# Shaping a nanobody against an ABM domain-containing protein

Target, an ABM domain-containing protein: MTVPVVAIFVSKPGKEETLEQLFRGVIEKTHAEEGCIIYQLNRDSENPRRFVWTEEWESRDLLQKHLQSAHIIHLFSELPKYIETSDVMVLDKLAGGQAK

Starting nanobody: QVQLVESGGGLVQPGGSLRLSCAASGFSSGFLLGRTLGWFRQAPGQGLEAVAAIIGAINRTYYADSVKGRFTISRDNSKNTLYLQMNSLRAEDTAVYYCAAQRNIIFDNIGSVDYWGQGTLVTVSS

A model of the two together, with the target as the first chain:
Amino acid sequence: MTVPVVAIFVSKPGKEETLEQLFRGVIEKTHAEEGCIIYQLNRDSENPRRFVWTEEWESRDLLQKHLQSAHIIHLFSELPKYIETSDVMVLDKLAGGQAK
Amino acid sequence: QVQLVESGGGLVQPGGSLRLSCAASGFSSGFLLGRTLGWFRQAPGQGLEAVAAIIGAINRTYYADSVKGRFTISRDNSKNTLYLQMNSLRAEDTAVYYCAAQRNIIFDNIGSVDYWGQGTLVTVSS
Repeated sequence: MTVPVVAIFVSKPGKEETLEQLFRGVIEKTHAEEGCIIYQLNRDSENPRRFVWTEEWESRDLLQKHLQSAHIIHLFSELPKYIETSDVMVLDKLAGGQAK
Repeated sequence: QVQLVESGGGLVQPGGSLRLSCAASGFSSGFLLGRTLGWFRQAPGQGLEAVAAIIGAINRTYYADSVKGRFTISRDNSKNTLYLQMNSLRAEDTAVYYCAAQRNIIFDNIGSVDYWGQGTLVTVSS
């Protein structure tokens, strides 16, 4: 069963652009990881400081491997400089999925 | 229901050591993966102070400057338990110590805490 993740980060005022570039810097490496199905960076259209990751992983084990990767460990070591808040939700899939 | 239960507090002489435990129960399998776990303390007549935290997703630790080099935070996932090893204790370490769990990786704002333990008293005196 695949694992959906939603991760919300609100930047400090004036740090929006730097935070976006840090986030963009992990996308290519993450797409190359085993188990990465969806890894999408989004921004709240009404709040330019609020970034939202929408993700899908093949398993919790592969998600955990991702979170222990060098590029994610580095990202999280930098985040306190640029974020005001975070909320990382590892979810249970209930219903829905791709439209046919 | 998520519960956090502290133990290991007590009376100790300056220079001594204590190990605090925080047993976590009642959470789903994803709970610890997305959470930051840590310790706050409240000395008599003072506000709450963040002491140490582990960002669960990346297993990275943070320490208040006042405890760096003396305290070590750790966890044992097989026992769902968070630990605070406190060495070289000083009188100013006397406080009620609270285990806390939150989603925010910034561990310095009590408003971000989702779950609190009941607290365990540590007294450092001759």

The site combines a largely hydrophobic helical surface, including target Leu67, Ile73, Phe76 and Pro80, with a strand running from Glu84 to Val90. All structures and effects described here come from a structure prediction model, so real binding may differ.

Numbering is sequential along each chain and follows no antibody scheme. Mutations are always in the nanobody, and each trial is compared with the template, the best design so far.

## The helical surface and its borders

Trial 1. What do L33I and I105S do? Binder Leu33 rests on target Leu67 and Val90, while binder Ile105 contacts target Phe76, Leu79 and Ile83, its backbone hydrogen-bonding to Ser86.

Prediction: The variant is expected to bind more weakly, with no reliable placement on the target. Serine probably leaves a hydrophobic patch uncovered, though isoleucine's different branching at position 33 may also matter.

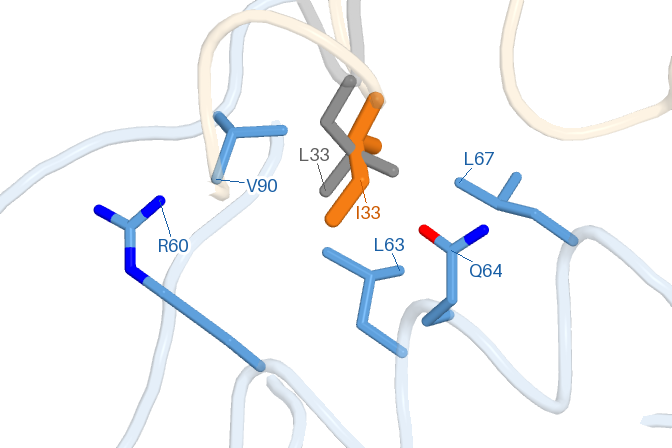
L33I near target Leu67 and Val90, with the old side chain gray, the new one orange and target residues blue. Throughout, dashed lines are the polar contacts of just the one model drawn; the discussion ignores those that don't recur across predictions.

Trial 2. How do A57K, R103I and I106D fare? Binder Ala57 meets target Leu67 and Gln68, binder Arg103 forms a salt bridge with target Asp87, and binder Ile106 lies against target Pro80 and Ile83.

Prediction: Computed binding is weaker, and the pose is uncertain. Removing a salt bridge and placing charges beside nonpolar residues are both plausible costs.

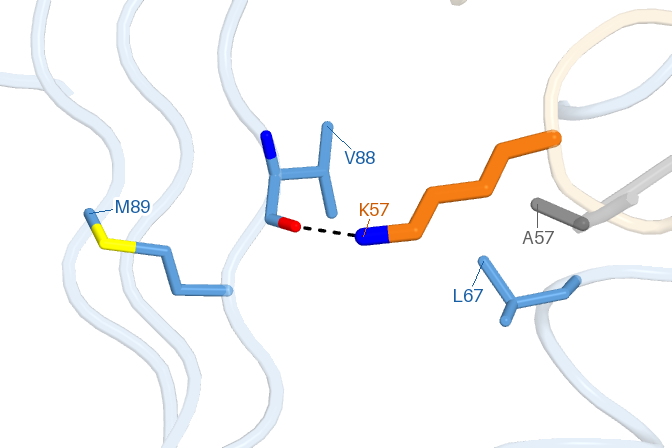
A57K with target Leu67, Val88 and Met89.

Trial 3. What follows from I58V, R60L and N104D? Binder Ile58 touches target Leu67, Ile73 and Phe76, and binder Arg60 touches target Ser77. Binder Asn104 rests on target Thr85 and hydrogen-bonds to Ser86.

Prediction: This design is predicted to bind far more tightly and becomes the template. Val58 keeps the same partners, Leu60 adds target Ile73 and Phe76, and Asp104 keeps the hydrogen bonds while settling against target Ser86. Binder Arg103 also reaches target Met89. Leucine plausibly suits the hydrophobic helix better than charged arginine, but its contribution is not isolated.

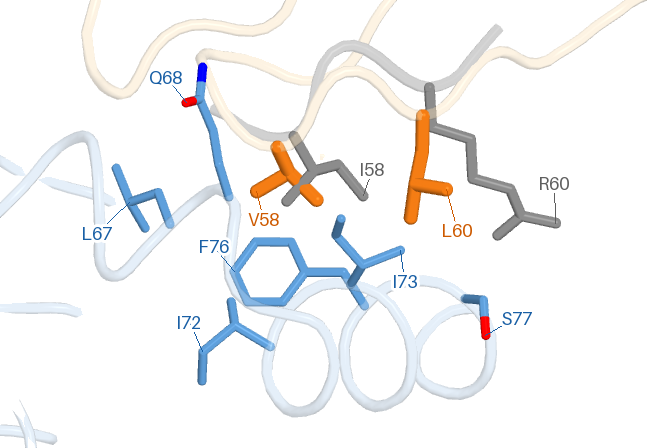
I58V and R60L beside target Leu67, Ile73, Phe76 and Ser77.

Trial 4. What about S29D, G34A and I106L? Binder Ser29 hydrogen-bonds to target Arg60, binder Gly34 grazes target Val88 and Val90, and binder Ile106 contacts target Pro80 and Ile83.

Prediction: Modelled binding is about the same, so the template stays. Leu106 keeps both partners and Ala34 rests on target Val88, but Asp29 only brushes target Arg60, and binder Leu33 loses target Val90. The gains and losses may cancel.

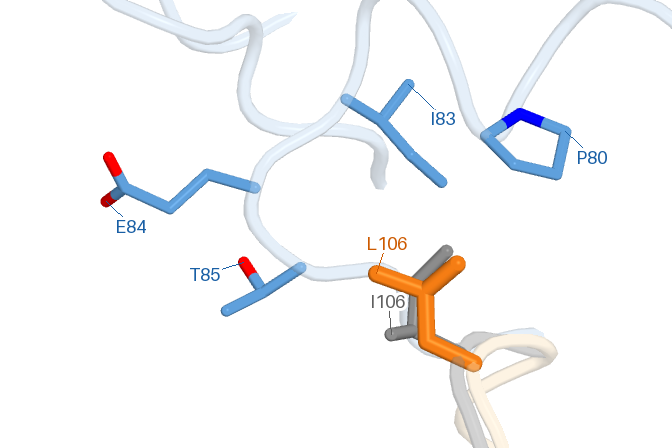
I106L beside target Pro80 and Ile83.

Trial 5. What happens with L33K, V58I and L60H? Binder Leu33 contacts target Arg60, Leu63, Gln64 and Val90, while binder Val58 and Leu60 together cover target Leu67, Ile73, Phe76 and Ser77.

Prediction: The nanobody is predicted to bind far more weakly and finds no dependable pose. Lysine brings positive charge near target Arg60, and histidine puts polarity on a hydrophobic surface; either could be responsible.

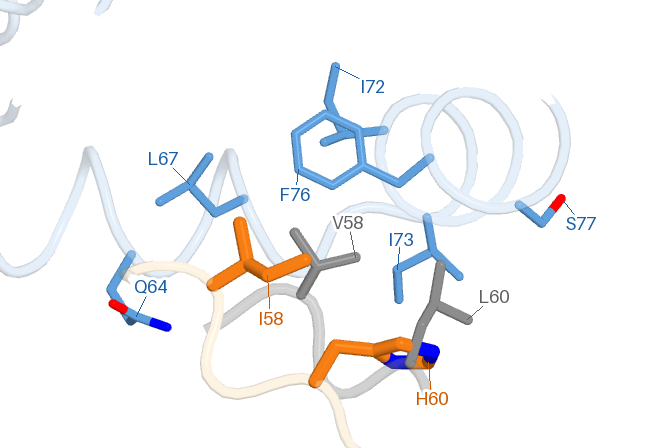
V58I and L60H with target Leu67, Ile73, Phe76 and Ser77.

Trial 6. How does S29D fare with D114R? Binder Ser29 hydrogen-bonds to target Arg60, whereas binder Asp114 has no lasting contact with the target.

Prediction: Weaker binding is expected. Asp29 hardly reaches target Arg60, and Arg114 finds no steady partner. The same hydrogen bond disappears in trial 4 without a net penalty, so the contacts do not fully explain the drop.

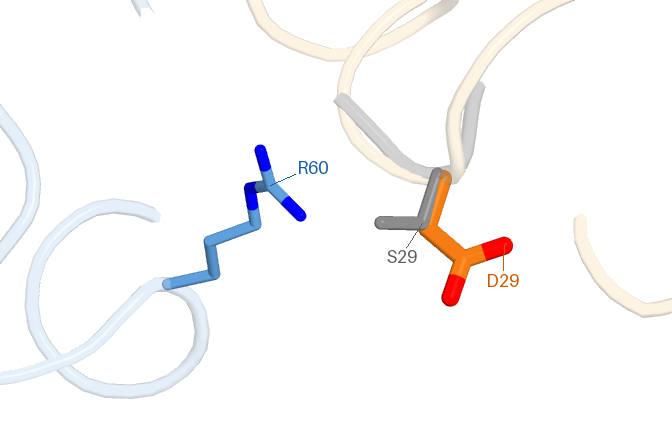
S29D near target Arg60.

Trial 7. What do the aromatic mutations V58Y and L60W bring? Binder Val58 and Leu60 share target Ile73 and Phe76, and reach target Leu67 and Ser77, respectively.

Prediction: This variant is predicted to bind more weakly. Trp60 extends to target Pro80, but both rings lose target Ile73, suggesting that together they are too bulky to sit closely against the helix.

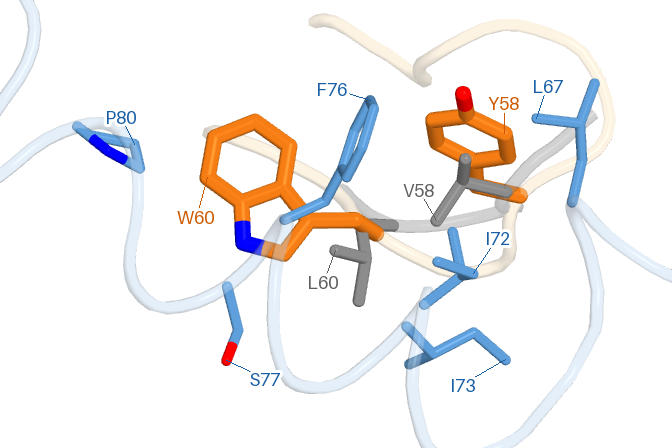
V58Y and L60W among target Leu67, Ile73, Phe76 and Pro80.

## The strand and the loops around it

Trial 8. What results from S29R, R103H and D104G? Binder Ser29 hydrogen-bonds to target Arg60. Binder Arg103 pairs with target Asp87 and touches Met89, while binder Asp104 contacts target Thr85 and hydrogen-bonds to Ser86.

Prediction: Modelled binding is far weaker, and the nanobody cannot be placed with confidence. Histidine is a poor salt-bridge partner, glycine has no side chain to bond with, and Arg29 may repel target Arg60. Any of these could contribute.

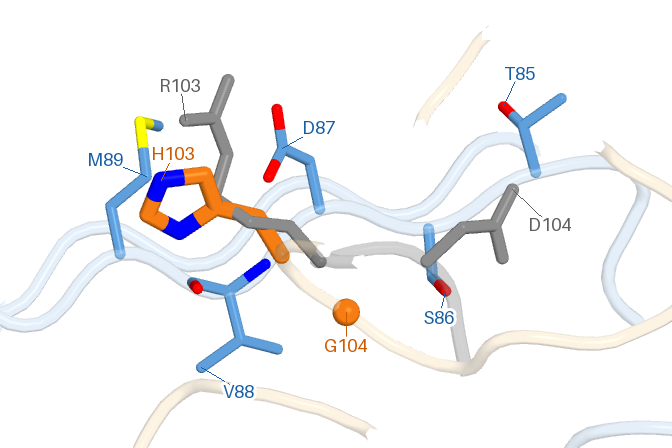
R103H and D104G along target Thr85 to Met89.

Trial 9. How does S29D fare with Q102T? Binder Ser29 hydrogen-bonds to target Arg60, and binder Gln102 has no stable target partner.

Prediction: The design is predicted to bind more tightly, and both mutations enter the template. Asp29 only skims target Arg60, and Thr102 makes no steady contact. However, binder Arg103 gains a backbone-to-backbone hydrogen bond with target Val88, and binder Asn109 bonds to the backbone of target Glu84. Since earlier S29D variants show no gain, Thr102 may help indirectly by aligning CDR3 with the strand.

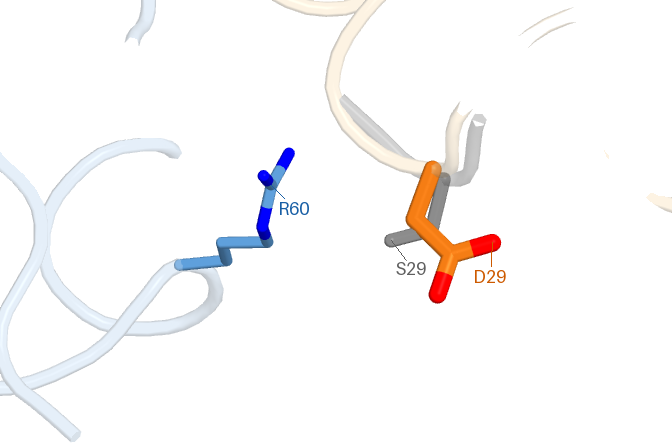
S29D beside target Arg60.

Trial 10. What do R35H, N59G and D104N do? Binder Arg35 has no steady contact, binder Asn59 brushes target Gln68, and binder Asp104 engages target Thr85 and Ser86.

Prediction: Expected binding hardly changes, and the template is kept. His35 and Gly59 have no lasting partners, while Asn104 retains its predecessor's contacts and adds a hydrogen bond to target Thr85. Binder Asp29 gains a salt bridge with target Arg60, but binder Asn109 loses target Glu84. Asparagine's similar shape seems to let it stand in for aspartate.

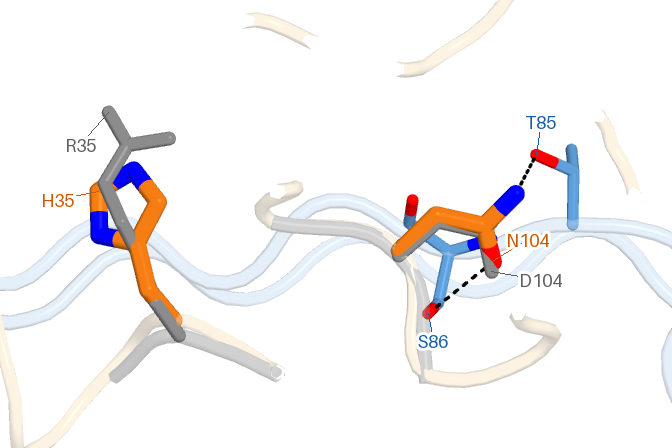
D104N and R35H, shown with target Thr85 and Ser86.

Trial 11. What comes of N59G, R103Y and I106F? Binder Asn59 grazes target Gln68, binder Arg103 spans target Asp87, Val88 and Met89, and binder Ile106 meets target Pro80 and Ile83.

Prediction: Far weaker binding is computed. Tyr103 keeps the backbone bond to target Val88 but loses the Asp87 salt bridge and the packing against Val88 and Met89. Phe106 adds target Glu84, yet binder Leu60, Asp104 and Asn109 lose target Ile73, Thr85 and Glu84, respectively. With N59G tolerated in trial 10, the missing arginine or the added rings are likelier causes.

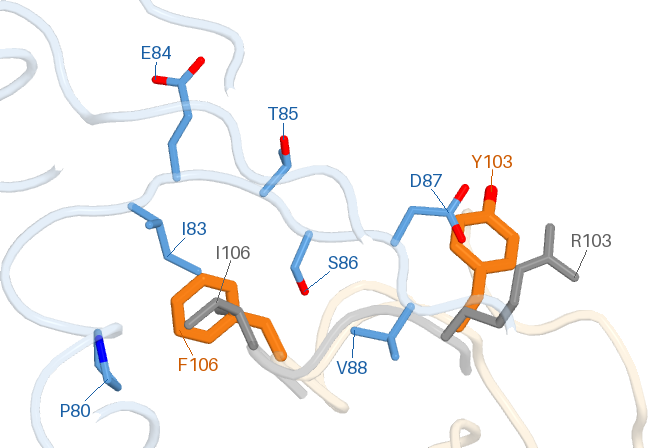
R103Y and I106F with target Pro80, Ile83, Asp87 and Val88.

Trial 12. What if I106L accompanies D114R? Binder Ile106 rests on target Pro80 and Ile83, and binder Asp114 lacks a steady partner.

Prediction: The variant is expected to bind about as tightly as the template, which stays. Leu106 keeps both contacts and adds target Glu84, Arg114 remains unengaged, and the backbone of binder Asp29 bonds to target Arg60. Leucine appears to supply much the same hydrophobic surface as isoleucine.

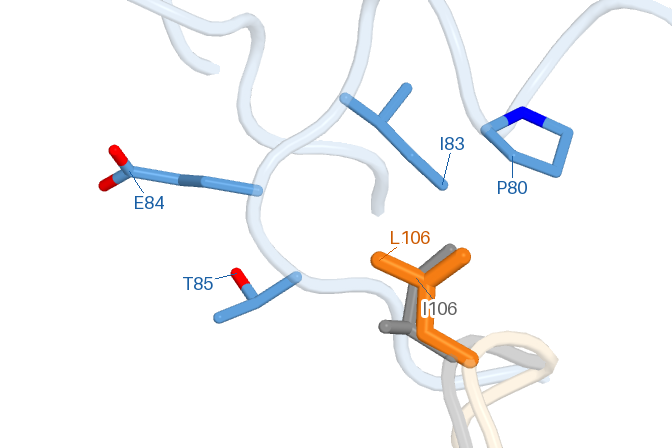
I106L near target Pro80, Ile83 and Glu84.

Trial 13. How do V58T and D104N compare with the template? Binder Val58 now touches target Leu67 and Phe76, while binder Asp104 holds target Thr85 and Ser86.

Prediction: Computed binding is essentially unchanged, and neither mutation is kept. Thr58 retains both partners, probably because it is shaped like valine. Asn104 again hydrogen-bonds to target Thr85, binder Asp29 leans on target Arg60, and binder Asn109 loses its bond to target Glu84.

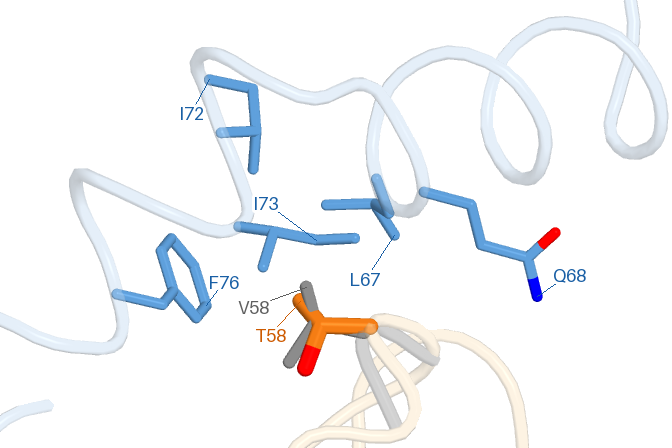
V58T beside target Leu67, Ile73 and Phe76.

Trial 14. What about D104S with I106L? Binder Asp104 lies against target Thr85 and Ser86, bonding to the latter's backbone and side chain. Binder Ile106 touches target Pro80 and Ile83.

Prediction: This design is predicted to bind far more weakly. Ser104 still hydrogen-bonds to target Ser86 but loses the backbone bond and the packing, and binder Asn109 releases target Glu84. Leu106 keeps its partners and is tolerated in trials 4 and 12, so serine's shorter reach is the likely problem.

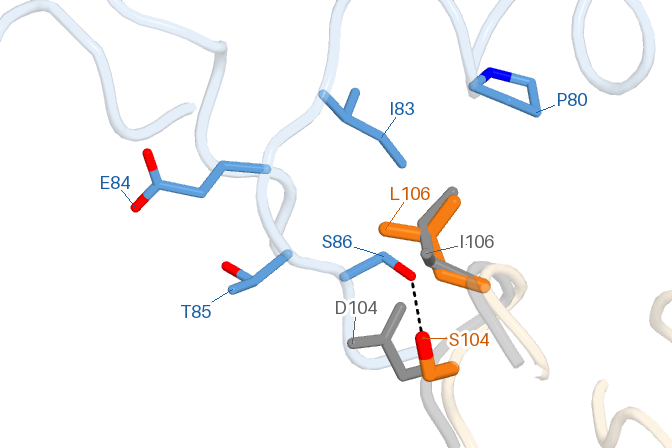
D104S and I106L with target Pro80, Ile83, Thr85 and Ser86.

## The surface around target Leu67 and Val88

Trial 15. What do V58L and N59Q offer? Binder Val58 contacts target Leu67 and Phe76, and binder Asn59 just reaches target Gln68.

Prediction: Modelled binding stays level, leaving the template in place. Leu58 adds target Ile73, while Gln59 still only grazes target Gln68. Position 58 seems to have room for a slightly larger aliphatic group, without evident benefit.

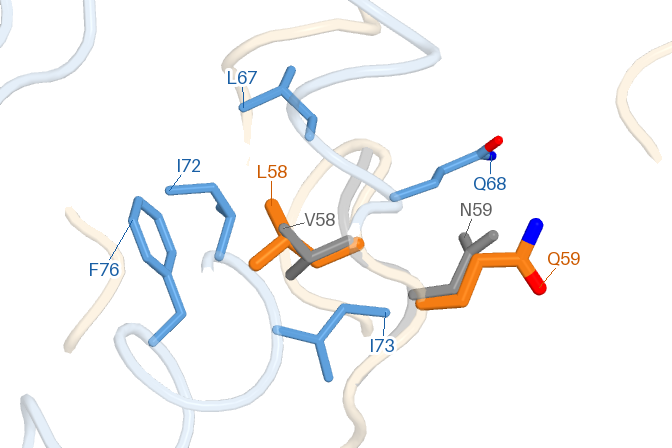
V58L and N59Q near target Leu67, Gln68, Ile73 and Phe76.

Trial 16. What follows from G34A and D108E? Binder Gly34 lightly touches target Val88 and Val90, and binder Asp108 makes no persistent contact.

Prediction: Tighter binding is expected, and both mutations join the template. Ala34 sits against target Val88, while Glu108 has no steady partner. The added methyl group may fill a small gap, but G34A also appears in trial 4 without a net gain, so it cannot take sole credit.

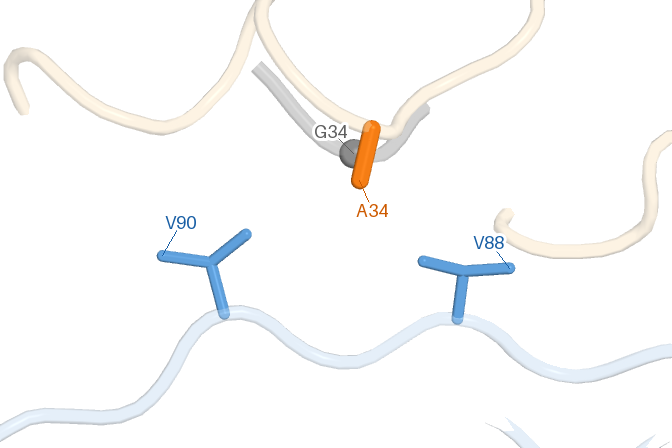
G34A beside target Val88 and Val90.

Trial 17. What happens with L33Y, D104L and I106W? Binder Leu33 contacts target Leu63, Gln64 and Leu67, binder Asp104 engages target Thr85 and Ser86, and binder Ile106 meets target Pro80 and Ile83.

Prediction: The variant is predicted to bind far more weakly, and no trustworthy pose emerges. Leucine cannot make aspartate's side-chain hydrogen bonds, and the large rings may crowd the interface.

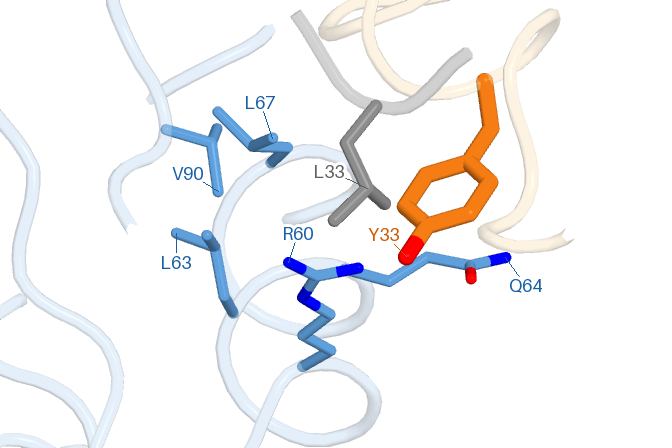
L33Y, with the variant overlaid on the template's pose, near target Leu63, Gln64 and Leu67.

## The whole interface

The best design carries S29D, G34A, I58V, R60L, Q102T, N104D and D108E, from trials 3, 9 and 16. It is predicted to bind far more tightly than the starting nanobody, with a confidently modelled interface.

Final nanobody: QVQLVESGGGLVQPGGSLRLSCAASGFSDGFLLARTLGWFRQAPGQGLEAVAAIIGAVNLTYYADSVKGRFTISRDNSKNTLYLQMNSLRAEDTAVYYCAATRDIIFENIGSVDYWGQGTLVTVSS

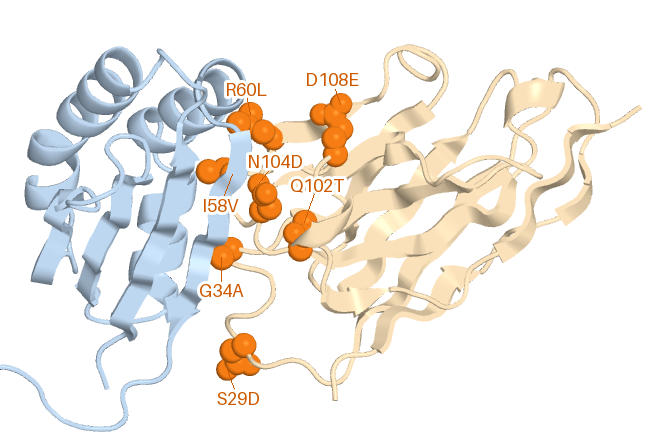
The final complex, with the target pale blue, the binder pale orange and side chains that differ from the start as orange spheres.

On the helical surface, the predictions favor moderately sized aliphatic side chains. Binder Leu33 covers target Leu63 and Leu67, binder Val58 and Leu60 cover target Ile73 and Phe76, and binder Ile105 and Ile106 extend the patch to target Leu79, Pro80 and Ile83. Threonine or leucine appears acceptable at binder position 58, as does leucine at 106.

Along the strand, they favor specific polar partners: binder Arg103 for target Asp87 and the Val88 backbone, and aspartate or asparagine at binder position 104 for target Ser86. The best design also sets a small side chain, binder Ala34, against target Val88.

The predictions disfavor variants that put charged or polar groups at binder positions 33, 60, 105 or 106, add large aromatic rings to the hydrophobic patch, replace Arg103, or use glycine, serine or leucine at 104. Because every trial combines mutations, these preferences for individual positions remain inferences.